Side-chain preferences of an antibody Fv modelled against a Corallincola DUF2492 family protein

An arginine on a target helix stood out in this site, a positive charge on a surface otherwise rich in acidic and hydrophobic residues. The target was a DUF2492 family protein from Corallincola, and the binder was an antibody Fv. All structures described here were computer models, and every change in binding was estimated from them rather than measured.

Target sequence: MTSIHGHKVLELILSSAPNQSLTELRQLVINNFGADAIYHTCSESDMDLDSLLAFFVARGKVAGDDGALNVDETKICQHH

Starting design: VH: QVQLVQSGAEVKKPGSSVKVSCKASGGSFSSSDFSWVRQAPGQGLEWMGGIILDLGTTNYAQKFQGRVTITADESTSTAYMELSSLRSEDTAVYYCARADSRRPTNVMDVWGQGTTVTVSS VL: QSVLTQPPSVSEAPRQRVTISCSGSSSNIGAFAVNWYQQLPGKAPKLLIYYNNKRASGVSDRFSGSKSGTSASLAISGLQSEDEADYYCAAIEFSTRGSVFGGGTQLTVL

Structure prediction before any mutation:
């Protein structure tokens, strides 16, 4: 099972911003990567989507209101 | 093994302010994010706000917006919470808690011992 | 009023299994991982479970977590008297970008 870098999720959100809800965002990610996908960031591994989204929101990488989500590109980790 | 040691108990009058300190040891201060959580007598846990050190940002629960200020001093490895315009219902135990910055800020894996603040007229 | 709903109390006999439920919404548990905390009488809270089902360091495998939809559950097997504590679920709430706790569940081992 190949782990997906969270940056790819951020790119997906950015390409569909701003007019999406949390529910729509989750479904978009699931449609693109699968319901059972495992994710990593620059510094953390073995994350499911719930954990990845918690990290993004807590650290301001995903911003905006429900229905108008966006990505704060200034807070994206540049390591691969 | 990270430890958080908080300042001692305080008795305050209504309308005054309190500033609680939370000194971290045994780990890197700058790779931690700090939250403040209070617990009124016989009640549950209530998140007040937090600080993300590497971003320099704070986030406050709406209930405390305008009354709470959370700061940190890296040179002393100490986080602070100041609550102003105290009322009797602010009587509680105030906890600091930390999260590893590699994780969501709400994964509070180390907690201070708590600081009892009593507000009485 | 708590955003996350937990039963106020549960009880079960020693060596048995108990579950503690936590109900939220699509803006918290439905979108974000759930953590669980244990608070022994007179003590600070202690992290038990993070990322829905991962045990914190030093936590017995008698503790397990799960999540389905907007609900989460903490299970404790092989109950012991030292498990008597208050248990809190927690998650991020999107509307505030901050943490929210459940109201807490008092566990009694009878």
């Amino acid at each position: 099972m190949t782990s997906i870098h969270g940056h790819k999720v951020l790119e997906l959100i950015l390409s569909s911003a701003p007019n999406q809800s949390l529910t729509e965002l989750r479904q978009l990610v699931i449609n693109n990567f699968g319901a059972d996908a495992i994710y990593h960031t620059c510094s953390e591994s073995d994350m499911d989507l719930d954990s990845l989204l918690a990290f993004f929101v807590a650290r301001g990488k995903v911003a905006g209101d429900d229905g108008a989500l966006n990505v704060d590109e200034t807070k994206i980790c540049q390591h691969h | 093994q990270v430890q958080l040691v908080q300042s001692g108990a305080e008795v305050k009058k209504p309308g005054s302010s309190v500033k609680v300190s939370c000194k971290a040891s045994g780990g890197s201060f700058s790779s931690s994010d700090f939250s403040w959580v209070r617990q009124a007598p016989g009640q549950g846990l209530e998140w007040m706000g937090g600080i993300i050190l590497d971003l320099g940002t704070t986030n406050y629960a709406q209930k405390f917006q305008g009354r709470v200020t959370i700061t940190a001093d890296e040179s002393t490895s100490t986080a602070y919470m100041e609550l102003s315009s105290l009322r009797s219902e602010d009587t509680a135990v105030y906890y600091c808690a930390r999260a590893d910055s590699r994780r969501p800020t709400n994964v509070m894996d180390v907690w201070g011992q708590g600081t009892t603040v009593t507000v009485s007229s | 009023q708590s955003v996350l709903t937990q039963p106020p109390s549960v009880s079960e006999a020693p060596r048995q299994r108990v579950t503690i439920s936590c109900s939220g919404s699509s803006s918290n548990i439905g979108a974000f991982a759930v953590n669980w905390y244990q608070q022994l009488p007179g003590k600070a809270p202690k992290l038990l479970i993070y990322y829905n089902n991962k045990r914190a360091s030093g936590v017995s495998d008698r503790f397990s977590g799960s999540k389905s939809g907007t609900s989460a559950s903490l299970a404790i097997s092989g109950l012991q008297s030292e498990d008597e504590a208050d248990y809190y679920c927690a998650a991020i709430e999107f509307s505030t970008r901050g943490s929210v706790f459940g109201g807490g569940t008092q566990l009694t081992v009878l």

Numbering runs sequentially along each chain, and antibody residues are marked heavy or light. In the starting model, that arginine, target Arg59, formed salt bridges with heavy Asp33 and Asp54. Heavy Pro104 and Thr105 and light Phe32 covered the hydrophobic helical stretch from target Leu53 to Ala58. Target Glu44, Asp46 and Asp50 paired with heavy Arg103, light Lys54 and light Lys67, respectively.

The first candidate, light Lys54→Asn in CDR-L2, was predicted to bind more weakly than the starting design. The lysine had lain against target Asp46 in a salt bridge, which a short, neutral amide cannot form. Losing that pairing was a likely cause, although the asparagine could not be placed reliably.

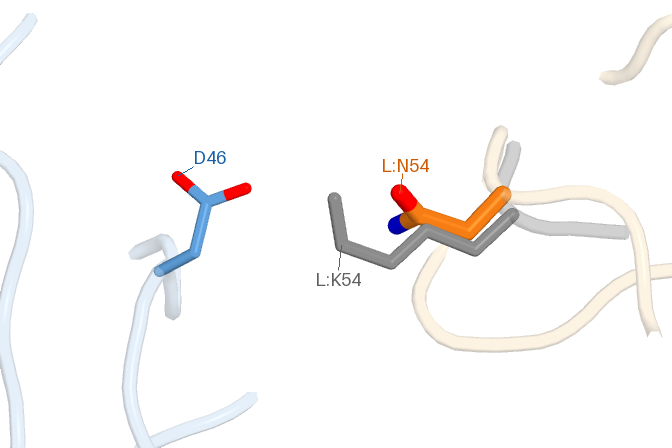
Light Lys54→Asn beside target Asp46, with the old side chain in gray, the new one in orange and the target in blue. Each close-up shows one of several predicted models, with close polar atoms joined by dashes; the description keeps to bonds found in a majority of the models.

Light Phe94→His, in CDR-L3, also weakened predicted binding. The phenyl ring had rested among target Leu22, Val57, Asp66 and Leu69. The histidine's position was uncertain, but its smaller, more polar ring was probably a poorer match for this largely hydrophobic patch.

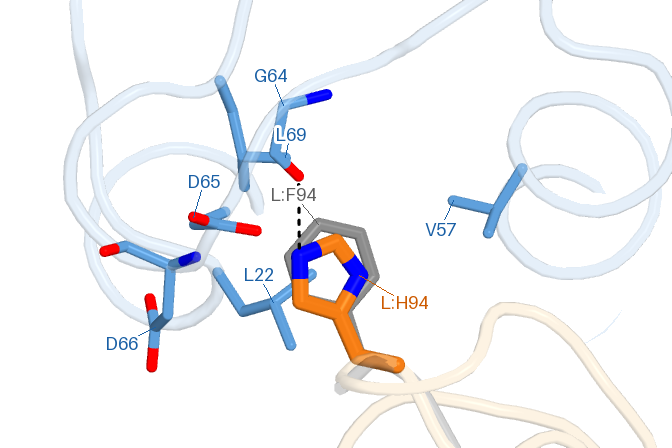
Light Phe94→His among target Leu22, Val57, Gly64, Asp65, Asp66 and Leu69.

With light Ala31→Val in CDR-L1, predicted binding was stronger. Alanine had touched target Leu22 and made a backbone hydrogen bond to target Arg26, whereas valine packed against both residues. The added nonpolar contact with this helix seemed to outweigh the hydrogen bond, which was no longer seen. This candidate became the best design so far.

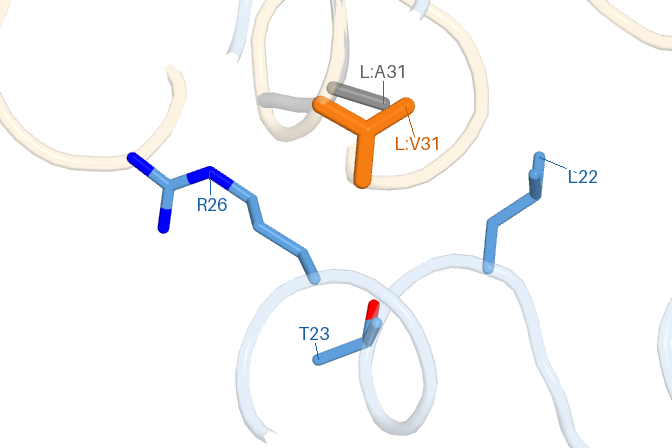
Light Ala31→Val next to target Leu22, Thr23 and Arg26.

Heavy Ser101→Ala, in CDR-H3, left predicted binding about the same and was not kept. Serine had only grazed target Phe55 and Arg59, and alanine made a backbone hydrogen bond to the latter. The hydroxyl apparently contributed little in this setting.

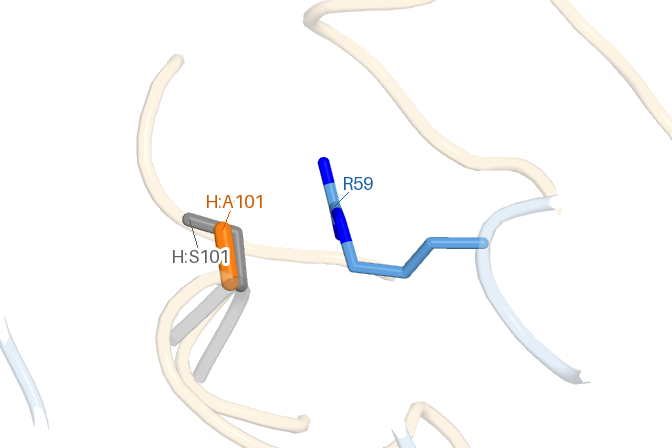
Heavy Ser101→Ala near target Arg59.

The candidate carrying light Asn52→Tyr was predicted to bind much more weakly. In the best design so far, this CDR-L2 asparagine was hydrogen-bonded to target Asp48. No dependable arrangement emerged for tyrosine, so crowding of a compact polar contact by the large ring remained only a plausible explanation.

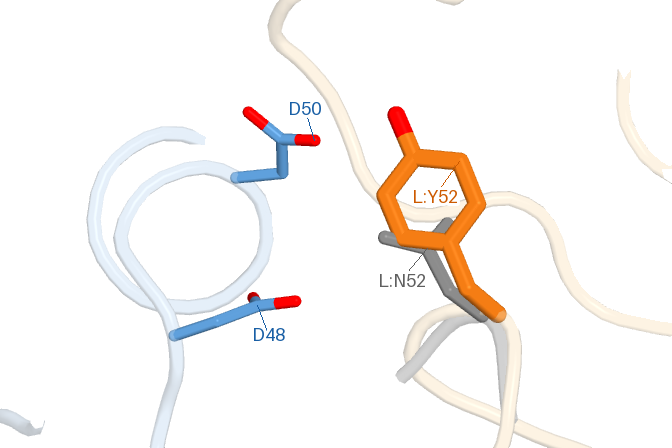
Light Asn52→Tyr, laid onto the earlier design's pose, with target Asp48 and Asp50.

Heavy Arg102→Ile + heavy Pro104→Ala gave weaker predicted binding. Within CDR-H3, the arginine had packed against target Ser43 and the proline against target Ala54 and Phe55. Their replacements only skimmed these surfaces, and light Tyr51 lost its hydrogen bond to target Glu44. The loop appeared to fit more loosely, but the cost could not be divided between the edits.

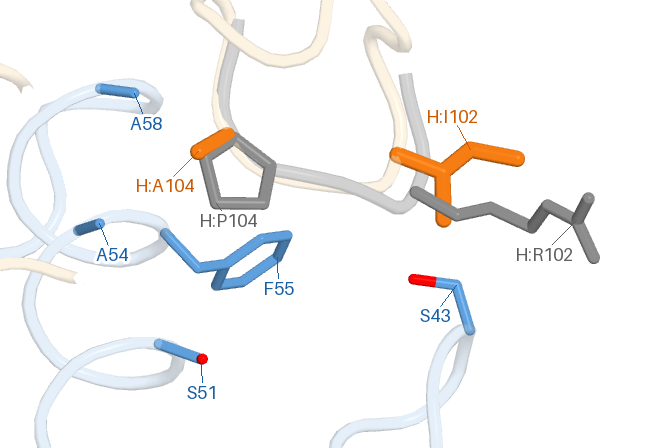
Heavy Arg102→Ile + heavy Pro104→Ala with target Ser43, Ser51, Ala54, Phe55 and Ala58.

For heavy Thr105→Val + light Ile92→Trp, predicted binding was again weaker. Valine held target Ala58 less closely than threonine had, while the CDR-L3 tryptophan packed against that alanine, which isoleucine had hardly reached. Contacts shifted elsewhere too: light Arg97 gained a salt bridge to target Asp65, but light Tyr51 and Lys54 lost their bonds to target Glu44 and Asp46. The bulky indole or the missing hydroxyl could have unsettled the interface, and neither was tested alone.

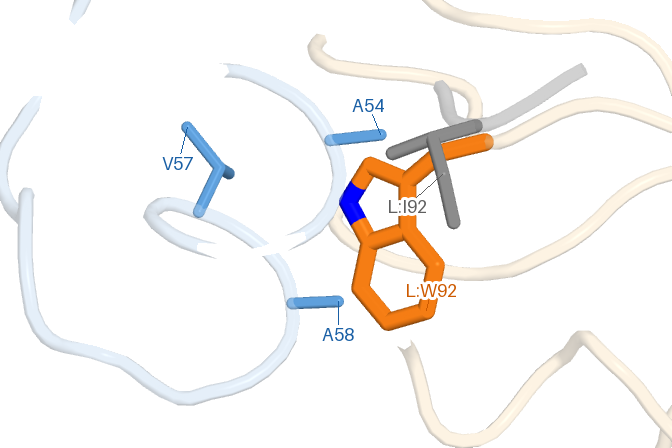
Light Ile92→Trp facing target Ala54, Val57 and Ala58.

Heavy Arg102→Asp made predicted binding much weaker. The arginine had lain against target Ser43, and the aspartate could not be positioned with confidence. Reversing the charge beside a loop bearing target Glu44 and Asp46 probably introduced repulsion, besides shortening the side chain's reach.

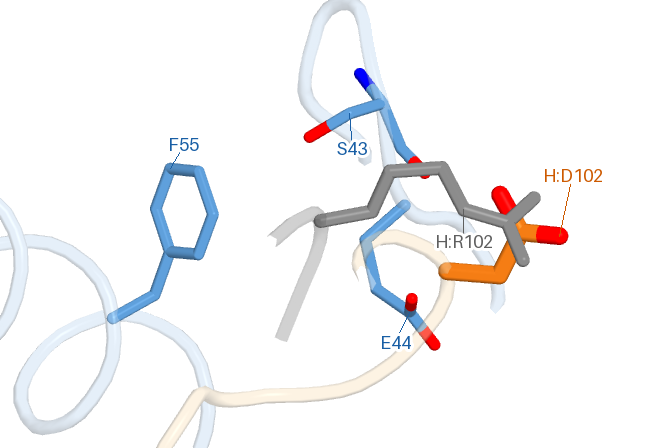
Heavy Arg102→Asp with target Ser43, Glu44 and Phe55.

After heavy Thr105→Gly, the Fv was predicted to bind far more weakly. Glycine removed the side chain that had covered target Ala58 and may also have made CDR-H3 more flexible. The model was too uncertain to separate these effects.

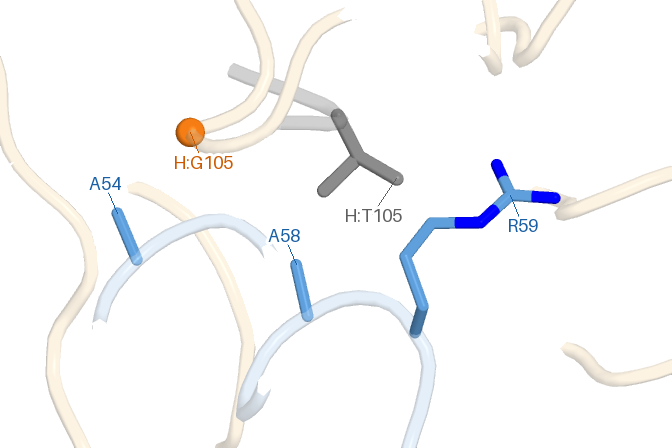
Heavy Thr105→Gly, superimposed on the earlier design's pose, with target Ala54, Ala58 and Arg59.

Light Gly30→Leu + light Phe94→Tyr was predicted to bind much more tightly. Where glycine had scarcely met target Arg26, the CDR-L1 leucine made a backbone hydrogen bond to it. Tyrosine preserved the ring's contacts with target Leu22, Val57, Asp66 and Leu69 and added a hydrogen bond to the backbone of target Gly64. A ring tipped with a hydroxyl seemed well suited to a hydrophobic patch bordered by loop backbone, though either edit might have supplied the gain. Both joined light Val31 in the best design so far.

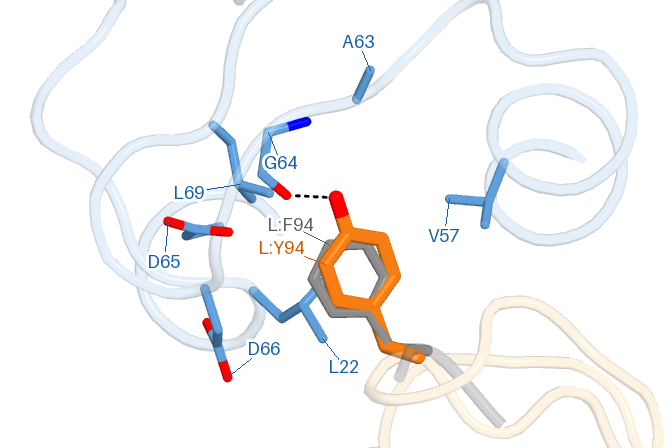
Light Phe94→Tyr among target Leu22, Val57, Leu69 and the loop from Ala63 to Asp66.

With heavy Ser101→Ala + heavy Pro104→Ser, predicted binding was far weaker. The alanine again made a backbone hydrogen bond to target Arg59. The new serine kept proline's contact with target Ala54 but not its packing against target Phe55, and the bond between light Tyr51 and target Glu44 disappeared. Poorer coverage of the helix may have contributed.

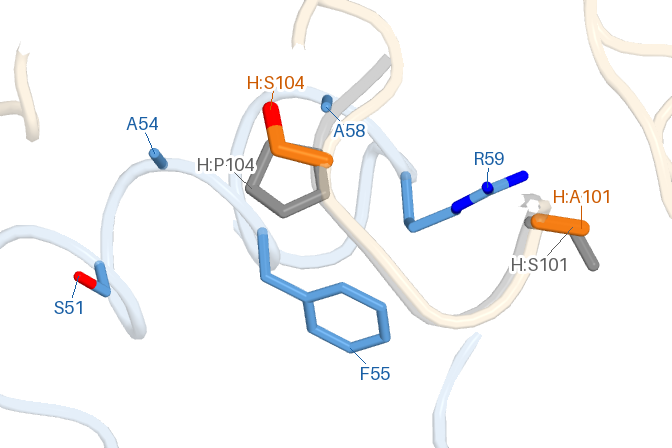
Heavy Ser101→Ala + heavy Pro104→Ser with target Ser51, Ala54, Phe55, Ala58 and Arg59.

Heavy Pro104→Ser alone weakened predicted binding, though less severely. Serine exchanged packing against target Phe55 for a hydrogen bond to its backbone, and light Tyr51 again lost its bond to target Glu44. A polar contact apparently could not replace the rigid, nonpolar ring. The comparison also suggested that heavy Ser101→Ala, harmless in an earlier background, carried a cost once the proline was gone.

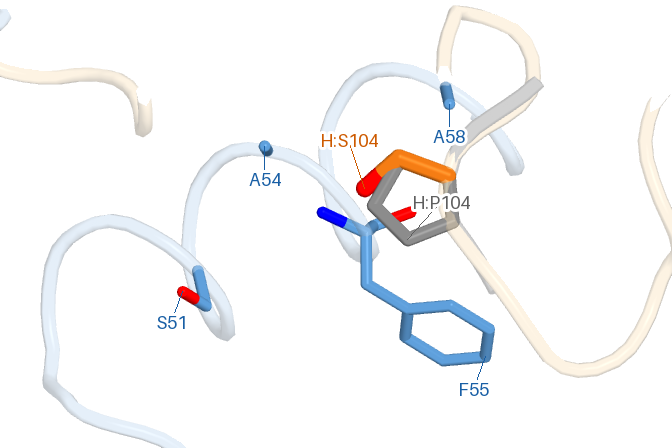
Heavy Pro104→Ser beside target Ser51, Ala54, Phe55 and Ala58.

The next candidate, heavy Thr105→Ser, was predicted to bind more weakly. Serine retained the hydroxyl but lacked the methyl group, and it made only glancing contact with target Ala58. Since valine had also loosened this contact, albeit alongside another edit, threonine's branched shape and its hydroxyl may both have mattered.

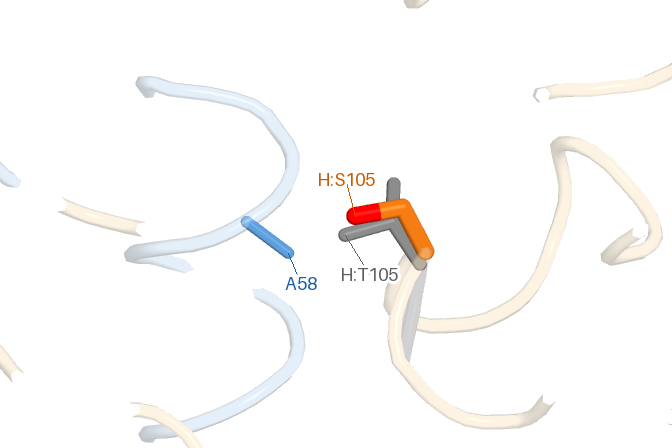
Heavy Thr105→Ser opposite target Ala58.

Combining the edits as heavy Pro104→Ser + heavy Thr105→Ser likewise gave weaker predicted binding than the best design so far. Packing against target Phe55 and Ala58 fell away, as did the hydrogen bonds from light Tyr51 and Asn52 to target Glu44 and Asp50. New contacts, including a salt bridge from light Lys54 to target Glu44, evidently did not compensate.

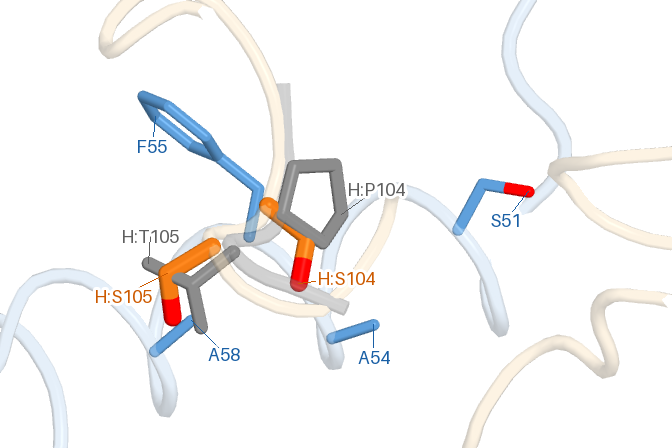
Heavy Pro104→Ser + heavy Thr105→Ser with target Ser51, Ala54, Phe55 and Ala58.

Heavy Arg103→Met, also in CDR-H3, weakened predicted binding sharply. The salt bridge to target Glu44 gave way to a backbone hydrogen bond, and light Tyr51 ceased to pack against target Met47. Methionine is long but uncharged, so the result pointed to a need for the arginine's charged tip at this acidic loop.

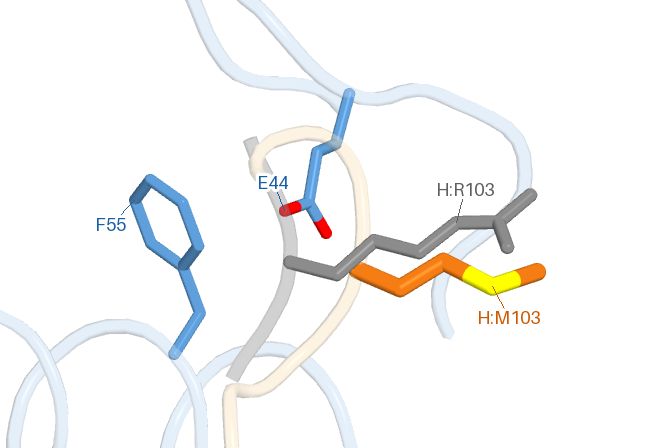
Heavy Arg103→Met near target Glu44 and Phe55.

The candidate with heavy Asn106→Asp was predicted to bind more tightly and became the best design so far. Neither residue at this CDR-H3 position touched the target consistently, so the contacts did not explain the gain. An indirect effect on loop shape or charge was possible.

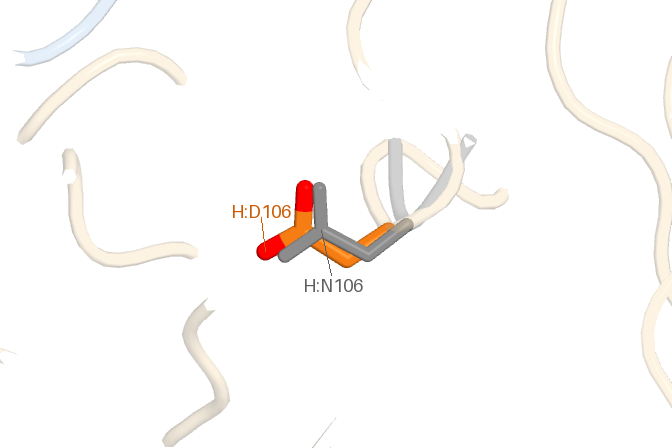
Heavy Asn106→Asp, with no target residue close enough to be drawn.

Heavy Pro104→Ser + light Tyr94→Phe led to weaker predicted binding. Serine once more failed to pack against target Phe55, while phenylalanine stayed on the hydrophobic patch but lacked tyrosine's hydrogen bonds to the backbone of target Ala63 and Gly64. Heavy Asp54 and light Tyr51 also lost their bonds to target Arg59 and Glu44, respectively. Because the serine had been unfavorable alone, this candidate did not establish the value of the tyrosine hydroxyl.

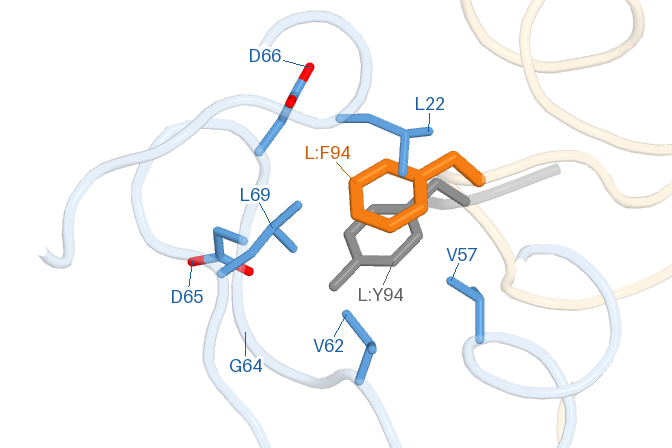
Light Tyr94→Phe among target Leu22, Val57, Val62, Gly64, Asp65, Asp66 and Leu69.

With light Ile92→Leu, predicted binding was essentially unchanged, and the edit was not retained. Leucine kept isoleucine's contact with target Ala54 and extended to target Ala58, while heavy Ile52 lost its packing against target Arg59. The position seemed to accept either aliphatic shape.

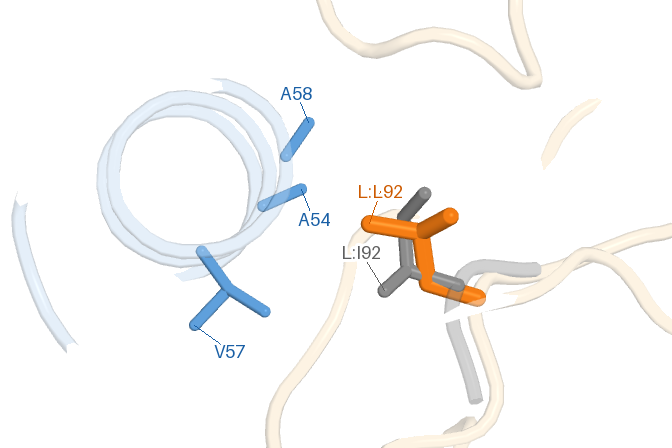
Light Ile92→Leu facing target Ala54, Val57 and Ala58.

The best design overall carried light Gly30→Leu + light Ala31→Val + light Phe94→Tyr + heavy Asn106→Asp. It was predicted to bind much more tightly than the starting design, and its interface was modelled with confidence.

Final design: VH: QVQLVQSGAEVKKPGSSVKVSCKASGGSFSSSDFSWVRQAPGQGLEWMGGIILDLGTTNYAQKFQGRVTITADESTSTAYMELSSLRSEDTAVYYCARADSRRPTDVMDVWGQGTTVTVSS VL: QSVLTQPPSVSEAPRQRVTISCSGSSSNILVFAVNWYQQLPGKAPKLLIYYNNKRASGVSDRFSGSKSGTSASLAISGLQSEDEADYYCAAIEYSTRGSVFGGGTQLTVL

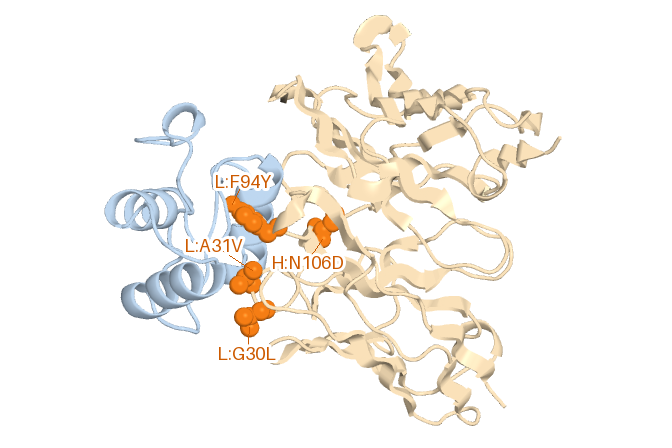
The whole final complex, with the target in pale blue, the binder in pale orange and the side chains that differ from the start as orange spheres.

Taken together, the predictions favored close coverage of the target helix around Ala54, Phe55 and Ala58, with proline at heavy 104, threonine at heavy 105 and a medium aliphatic residue at light 92. Near target Leu22 and Arg26 they favored valine at light 31, together with the pairing of light Leu30 and Tyr94, whose ring covered hydrophobic residues while its hydroxyl reached loop backbone. The acidic stretch of the target was best met by positive charges at heavy 102, heavy 103 and light 54, and by a small hydrogen-bonding amide at light 52. Aspartate was preferred at heavy 106 for reasons the contacts left open. Heavy Asp33 and Asp54 at target Arg59, light Lys67 at target Asp50, and the rings of light Phe32 and Tyr51 also carried the modelled interface, but were never varied. The predictions argued against removing or reversing the positive charges, shrinking the CDR-H3 residues on the helix, placing a bulky ring at light 52, or using histidine at light 94.